Biochemist: The target is a YopX protein domain-containing protein from Bacteroidota: MFSKLNPNETRYRLRIGEQIVGYAREIGRTRYYSKDQFWWNGAMIKHNQVDECIGLRDLNNRPLFEFDIIEYAIEGDRDRMGCILWEHKKEQFIIKDLDDITLDIPFTVDGLVLFASEDMKFRAHLFAQPDLMHALGVRDN

The starting nanobody, numbered sequentially along its chain, is: EVQLVESGGGLVQAGGSLRLSCVASGITSDIKPMAWYRQPPGNERDWVATILRTLTIEADSVKGRFTVSRDNAKNTLYLQMNSLEPEDTATYYCWDRKNKIWGQGTLVTVSS

Structure prediction before any mutation:
Amino acid sequence: MFSKLNPNETRYRLRIGEQIVGYAREIGRTRYYSKDQFWWNGAMIKHNQVDECIGLRDLNNRPLFEFDIIEYAIEGDRDRMGCILWEHKKEQFIIKDLDDITLDIPFTVDGLVLFASEDMKFRAHLFAQPDLMHALGVRDN
Amino acid sequence: EVQLVESGGGLVQAGGSLRLSCVASGITSDIKPMAWYRQPPGNERDWVATILRTLTIEADSVKGRFTVSRDNAKNTLYLQMNSLEPEDTATYYCWDRKNKIWGQGTLVTVSS
């Protein structure tokens, strides 16, 4: 079963450096802000970094964002670790596998989502792991 | 058959340090992912840190305070715990993902 956010909504995580300061979502032409993703209003939250929600949720119904580190399952291999990154060359989000850093797995192929919510579990934030980020050659937004 | 034995737990005051060890016995021919989990009293087991071939990942709540490492020559996984807080009180387990084997656990109690 695939779990998606509302297709008319774009959601963002807002940061100052490594500190999450809130979230934004756009519905139609209106932008809303929240510190907890529960109470939304129009009061802008100051930030200098933005992570995009990929439009999917994990097994705990948690929205997944760029720079999330997840535990995930693929083709019977459960409990793999990966991080969600934007792949510039193909203009798509991927899972960069941490067990094998040469392996990049797209979330969609020809418009079909490859992962169900039960296949993914949020574990940590990559931006809170600067040594890992450096080792992977990943640049912050 | 691979067995995992944790050690190094005990009672420590807040702000203190402990170093946990997890010794793998049996034949281990490949470098494989290992992890630390903890189970606070009355709560579910929770992920703490993972070490892969060369990479380590720590939970946000312990990053900067806990460091996972491995000595392959001794088949030993370590968890160095610094700046301990009462919320770190738990039974700590090592996990071998490939063989699906848990250790028996070592209790860490952090007093205020």

Structural biologist: All the structures and binding effects here are inferred by computation rather than observed.

Biochemist: Do the mutations I57R, E58S and R97H make the binder stick better?

Structural biologist: No, predicted binding is far worse, with no reliable pose. In the starting design, CDR2's I57 rests against the target's I69, M81 and L98, and E58 hydrogen-bonds through its backbone to target Q129. CDR3's R97 forms a salt bridge with target D99. Arginine probably suits that greasy patch poorly, and the mostly neutral histidine would weaken the charge pairing.

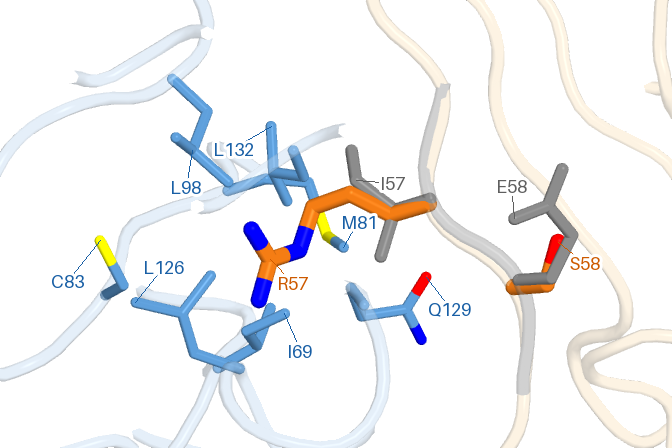
I57R and E58S laid onto the earlier pose near target I69, M81, L98 and Q129, with old side chains gray, new ones orange and target residues blue. These views use one predicted model apiece and draw its polar contacts as dashes; a bond that most other predictions lack is treated as absent in the text.

Biochemist: True or false: K32Y, L55Y and R97K would cost the binder some binding.

Structural biologist: False; it is predicted to gain binding, and this variant becomes the running best. In CDR2, L55 meets only target L132, whereas the larger tyrosine also covers L98, I101 and L136. K97 pairs with target D77 in place of D99 and sheds arginine's close approach to the like-charged target R80. Either could help. CDR1's position 32 has no stable contact before or after.

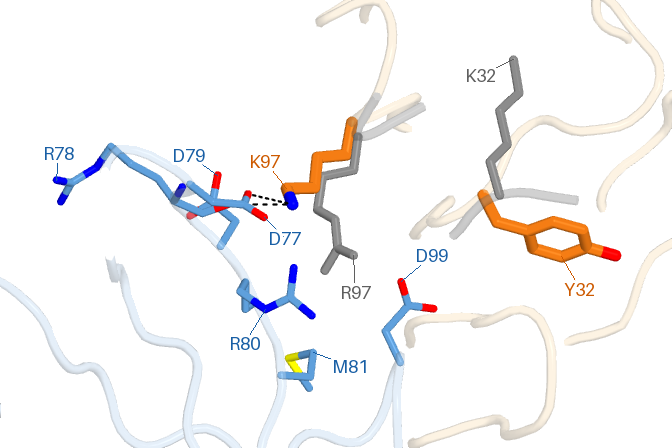
R97K and K32Y, shown with target D77, R78, D79, R80 and D99.

Biochemist: How do L52Y, R53H and K97E compare with the running best?

Structural biologist: They probably underperform it by a wide margin, and no credible complex emerges. K97E puts a negative charge where lysine engages the target's acidic D77 and D79, so repulsion is plausible. In CDR2, tyrosine may also be too bulky where L52 meets target L98. R53 only grazes target D99.

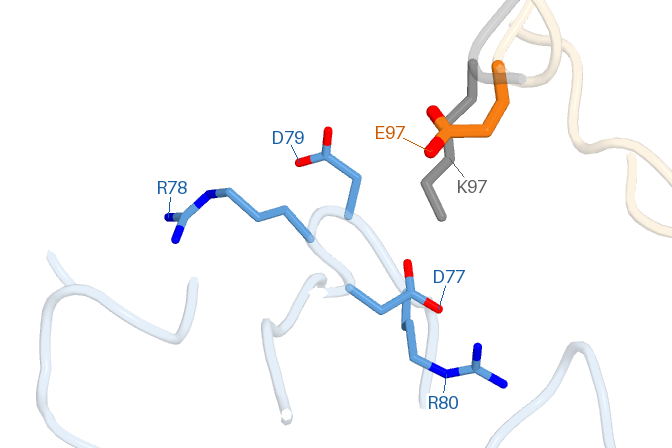
K97E laid onto the earlier pose beside target D77, R78, D79 and R80.

Biochemist: Can I order P33Y, L52V and R53N without worrying about losing binding?

Structural biologist: On the prediction, yes: binding should improve, and this is the new running best. CDR1's P33 has no lasting contact, but tyrosine lies against target D79 and M81 and hydrogen-bonds to the D79 backbone. V52 touches target D99 as well as L98, and N53 bonds to both their backbones. The binder's Y32 and W95 also gain contacts, while I57 and D60 lose some packing. A closer fit to the target's loops may explain the gain, though no single mutation can take the credit.

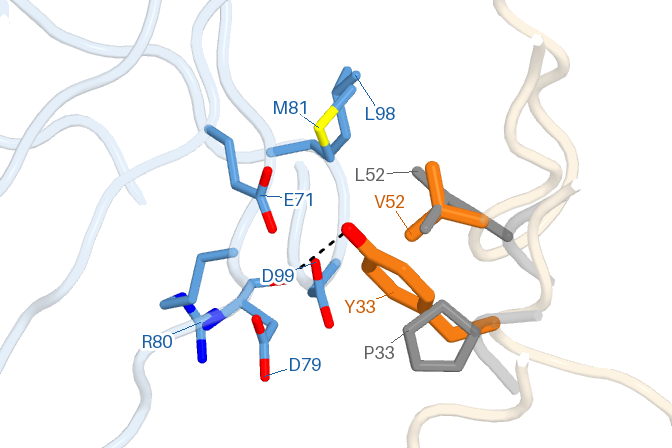
L52V and P33Y among target D79, M81, L98 and D99.

Biochemist: Do V52I, N53G and K97H tighten binding?

Structural biologist: No, modelled binding is much worse. I52 keeps valine's partners, but glycine gives up N53's hydrogen bonds. H97 bonds to the target's D79 backbone yet lacks lysine's salt bridges, which in the running best reach both D77 and D99. The binder's Y32 and Y55 lose contacts too. The missing polar links seem the likeliest cause.

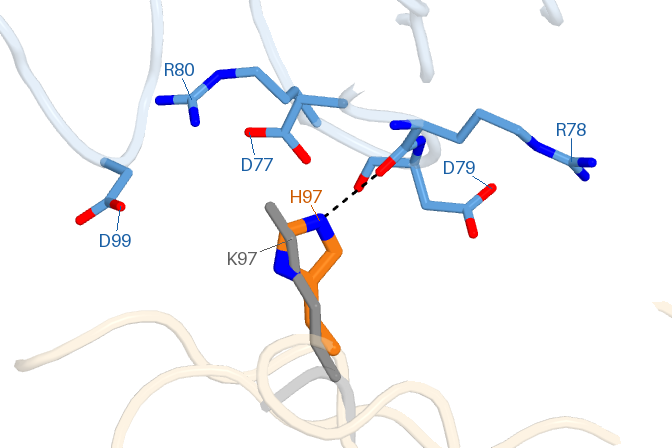
K97H with target D77, D79 and D99.

Biochemist: True or false: I57Y, E58H and K97Y would lose binding.

Structural biologist: True, a large loss is predicted, and the pose is unresolved. Tyrosine at 97 cannot replace lysine's salt bridges, and at 57 it may crowd target I69 and L98. Position 58 reaches target Q129 through its backbone, so histidine's effect is hard to judge.

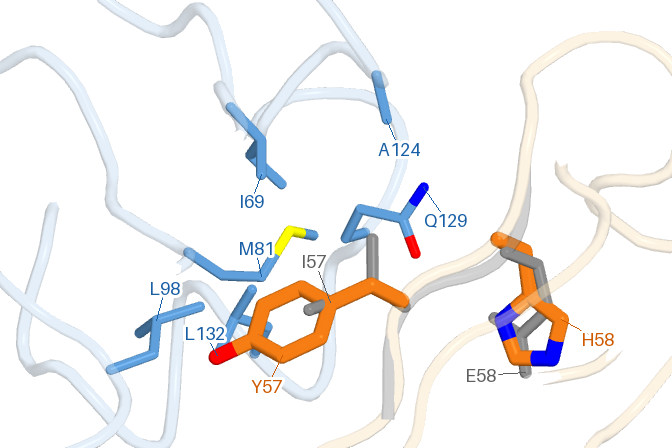
I57Y and E58H laid onto the earlier pose near target I69, L98 and Q129.

Biochemist: Evaluate V52R, W95H and K97E against the running best.

Structural biologist: They probably fall far below it, with no dependable placement on the target. Arginine brings length and charge where valine fits against target L98 and D99. In CDR3, histidine offers target D79 a smaller ring than W95 does, and glutamate again faces an acidic loop.

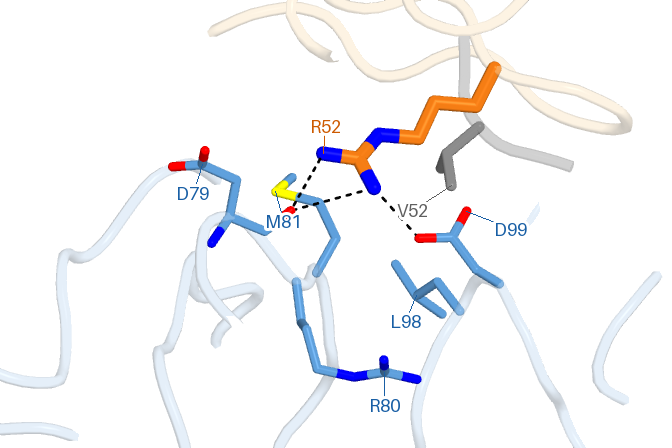
V52R near target M81, L98 and D99.

Biochemist: Are V52P, N53K and Y55I safe to order?

Structural biologist: No, binding likely drops sharply, and the binder finds no convincing pose. Proline could distort CDR2, while lysine may not reproduce N53's bonds to the target backbone. Isoleucine is hydrophobic, but probably too short to span target L98, L132, A135 and L136 as Y55 does.

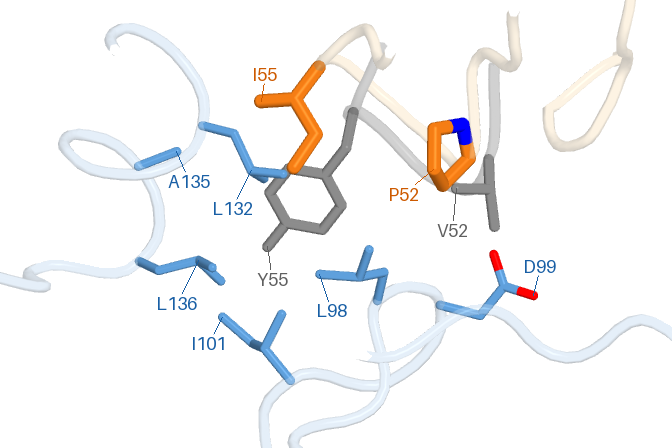
Y55I and V52P with target L98, D99, L132, A135 and L136.

Biochemist: Would Y32F, Y33M and Y55N improve binding?

Structural biologist: No, the prediction is far worse and gives no trustworthy pose. Y32 and Y33 hydrogen-bond to the backbones of target D99 and D79 respectively, and both replacements lack a hydroxyl. Asparagine at 55 offers a small polar group to a leucine-rich surface. Any of these could contribute.

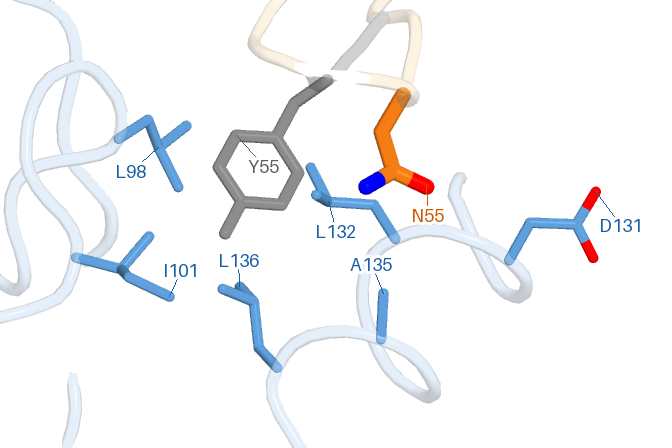
Y55N beside target L98, I101, L132, A135 and L136.

Biochemist: True or false: V52D, I57N and W95R would weaken binding.

Structural biologist: True, the computed loss is large, with no settled binding mode. V52 and I57 both touch target L98, and polar replacements would presumably undo that hydrophobic packing. Aspartate may also repel target D99. Arginine might suit target D79 in charge, but it does not rescue this combination.

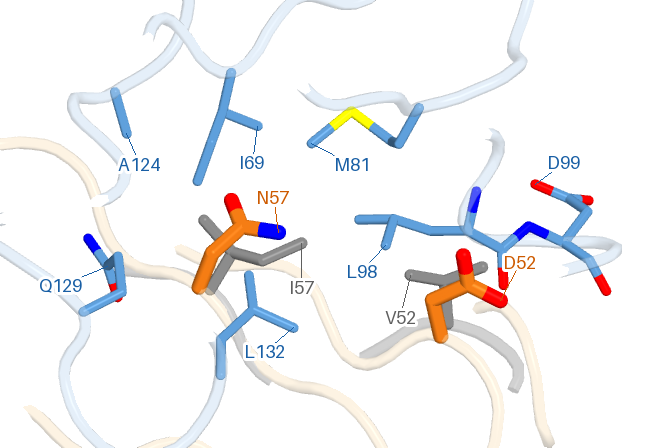
I57N and V52D laid onto the earlier pose near target I69, M81, L98 and D99.

Biochemist: Where do Y32H, Y33L and K97A stand against the running best?

Structural biologist: Probably far behind it, and their pose is uncertain. Leucine cannot offer tyrosine's side-chain hydrogen bonding near target D79, and histidine may not reach target D99 as Y32 does. Alanine removes the charge that pairs with target D77 and D99.

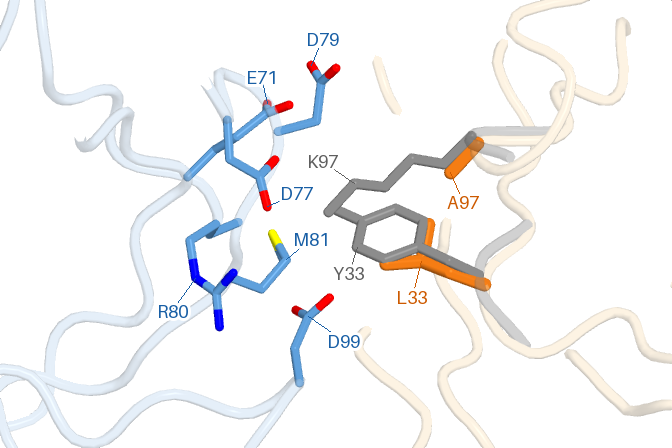
Y33L and K97A laid onto the earlier pose near target D77, D79, M81 and D99.

Biochemist: Can I order Y55Q, W95A and K97Q and expect to keep binding?

Structural biologist: No, binding is expected to fall steeply, with no clear pose. Glutamine lacks both Y55's broad ring for the target's leucines and K97's charge for its aspartates. Alanine strips away the ring that W95 sets against target D79. The variant plausibly weakens both regions at once.

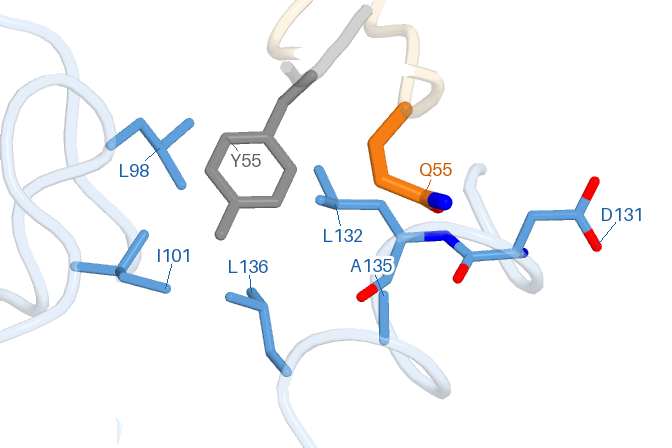
Y55Q facing target L98, L132, A135 and L136.

Biochemist: Do S29G, E58Y and K100N make the binder stick better?

Structural biologist: Yes, predicted binding improves, making this the running best. Position 29 in CDR1 and position 100 in CDR3 have no stable target contact either way, and Y58 keeps the same backbone bond to target Q129. Elsewhere, the binder's Y33 gains a bond to the target's M81 backbone and I57 packs on M81 again. K97 bonds to the target's R78 backbone but loses its bridge to D99, and N53 loses its bond to target L98. These mixed shifts do not clearly explain the gain.

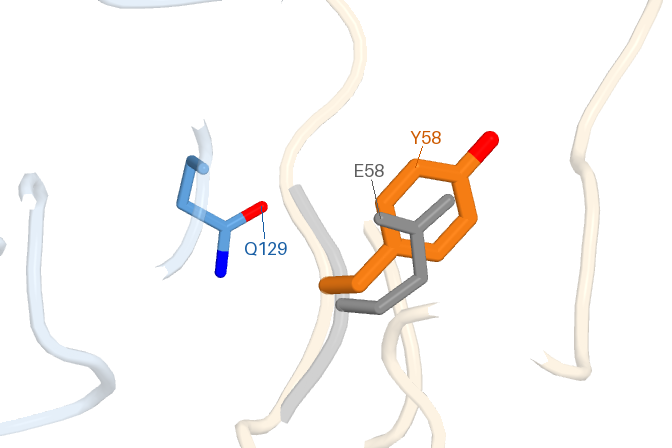
E58Y beside target Q129.

Biochemist: True or false: I31L, T54E and K98R would cost some binding.

Structural biologist: False; predicted binding stays about level, and the running best is kept. These positions, one in each CDR, make no consistent target contact before or after, which may be why the mutations are tolerated. The binder's Y55 slips off target L98 and its D60 stops packing on target H125, with little apparent cost.

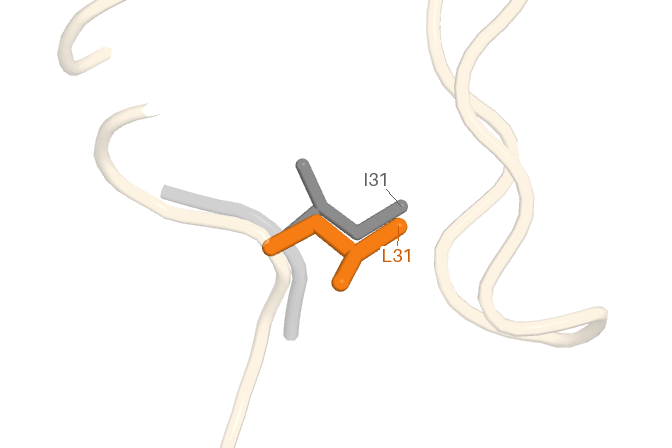
I31L, with no target residue close enough to be drawn.

Biochemist: How do T50V, V52D and Y58D measure up to the running best?

Structural biologist: They probably underperform it badly, and no firm pose is found. CDR2's T50 only brushes target M81, and position 58 binds through its backbone. That leaves aspartate at 52, next to the target's hydrophobic L98 and acidic D99, as my main suspect, though it is not tested alone.

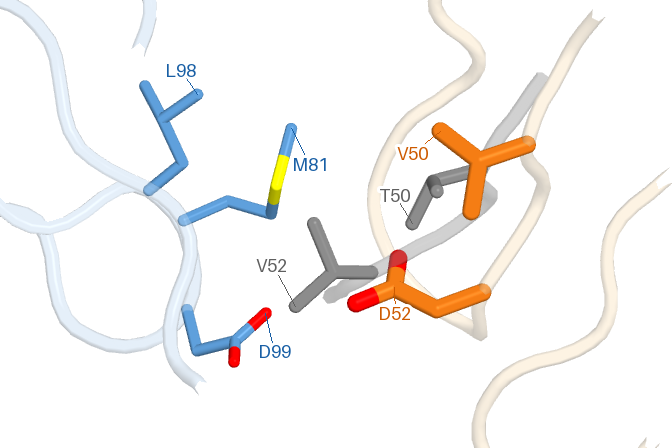
V52D and T50V near target M81, L98 and D99.

Biochemist: Can I order I31L, V52I and N53A without risking binding?

Structural biologist: No, binding likely drops, and the modelled pose changes. I52 now packs against target I74 and I105 instead of L98 and D99. Alanine loses N53's bond to the target's D99 backbone, and position 31 still has no stable contact. N53 may help hold CDR2 in place, but both variants that cut it down to glycine or alanine also carry V52I, so the effects cannot be separated.

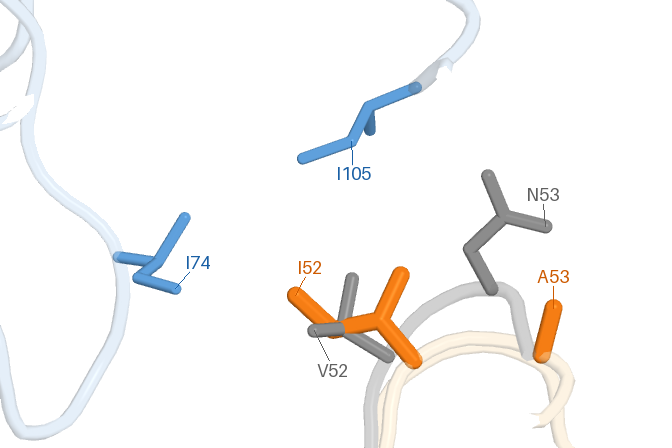
V52I and N53A near target I74 and I105, with the old binder laid onto the new pose.

Biochemist: Which design is best overall?

Structural biologist: The one carrying S29G, K32Y, P33Y, L52V, R53N, L55Y, E58Y, R97K and K100N. It is predicted to bind far better than the start, with a confidently modelled interface.

Its sequence is: EVQLVESGGGLVQAGGSLRLSCVASGITGDIYYMAWYRQPPGNERDWVATIVNTYTIYADSVKGRFTVSRDNAKNTLYLQMNSLEPEDTATYYCWDKKNNIWGQGTLVTVSS

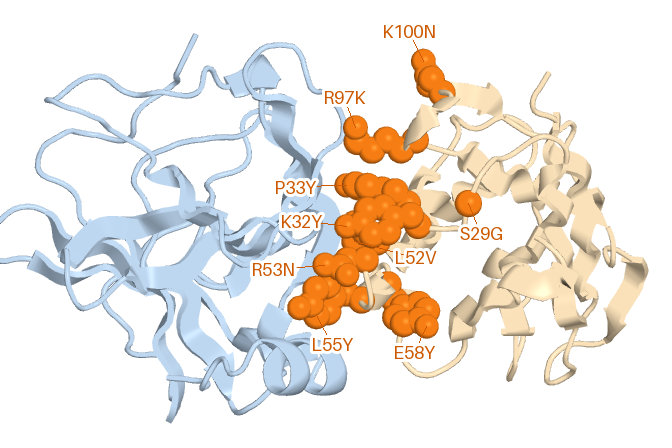
The whole final complex, with the target pale blue, the binder pale orange and side chains that differ from the start as orange spheres.

Biochemist: What does this target want from a binder?

Structural biologist: The predictions favor hydrophobic packing flanked by polar links to its acidic loops. On the binder, that means a compact V52 at target L98 and D99, an aliphatic I57 on target I69, M81 and L98, and a broad Y55 across target L98, I101, L132, A135 and L136. They favor hydrogen-bonding side chains in Y32 and N53 for target D99, and in Y33 for the target's D79 and M81 backbones. W95 supplies a large ring against target D79, and K97 a positive charge for target D77.

The framework contributes too: W47 packs on target M81, R123 and A124, D60 hydrogen-bonds to target H125, and K63 pairs with target E18.

The predictions disfavor neutral or acidic residues at 97, charged or bulky ones at 52, polar ones at 57, small polar ones at 55, and trimming N53 away. Since every variant changes several residues together, these preferences remain inferences.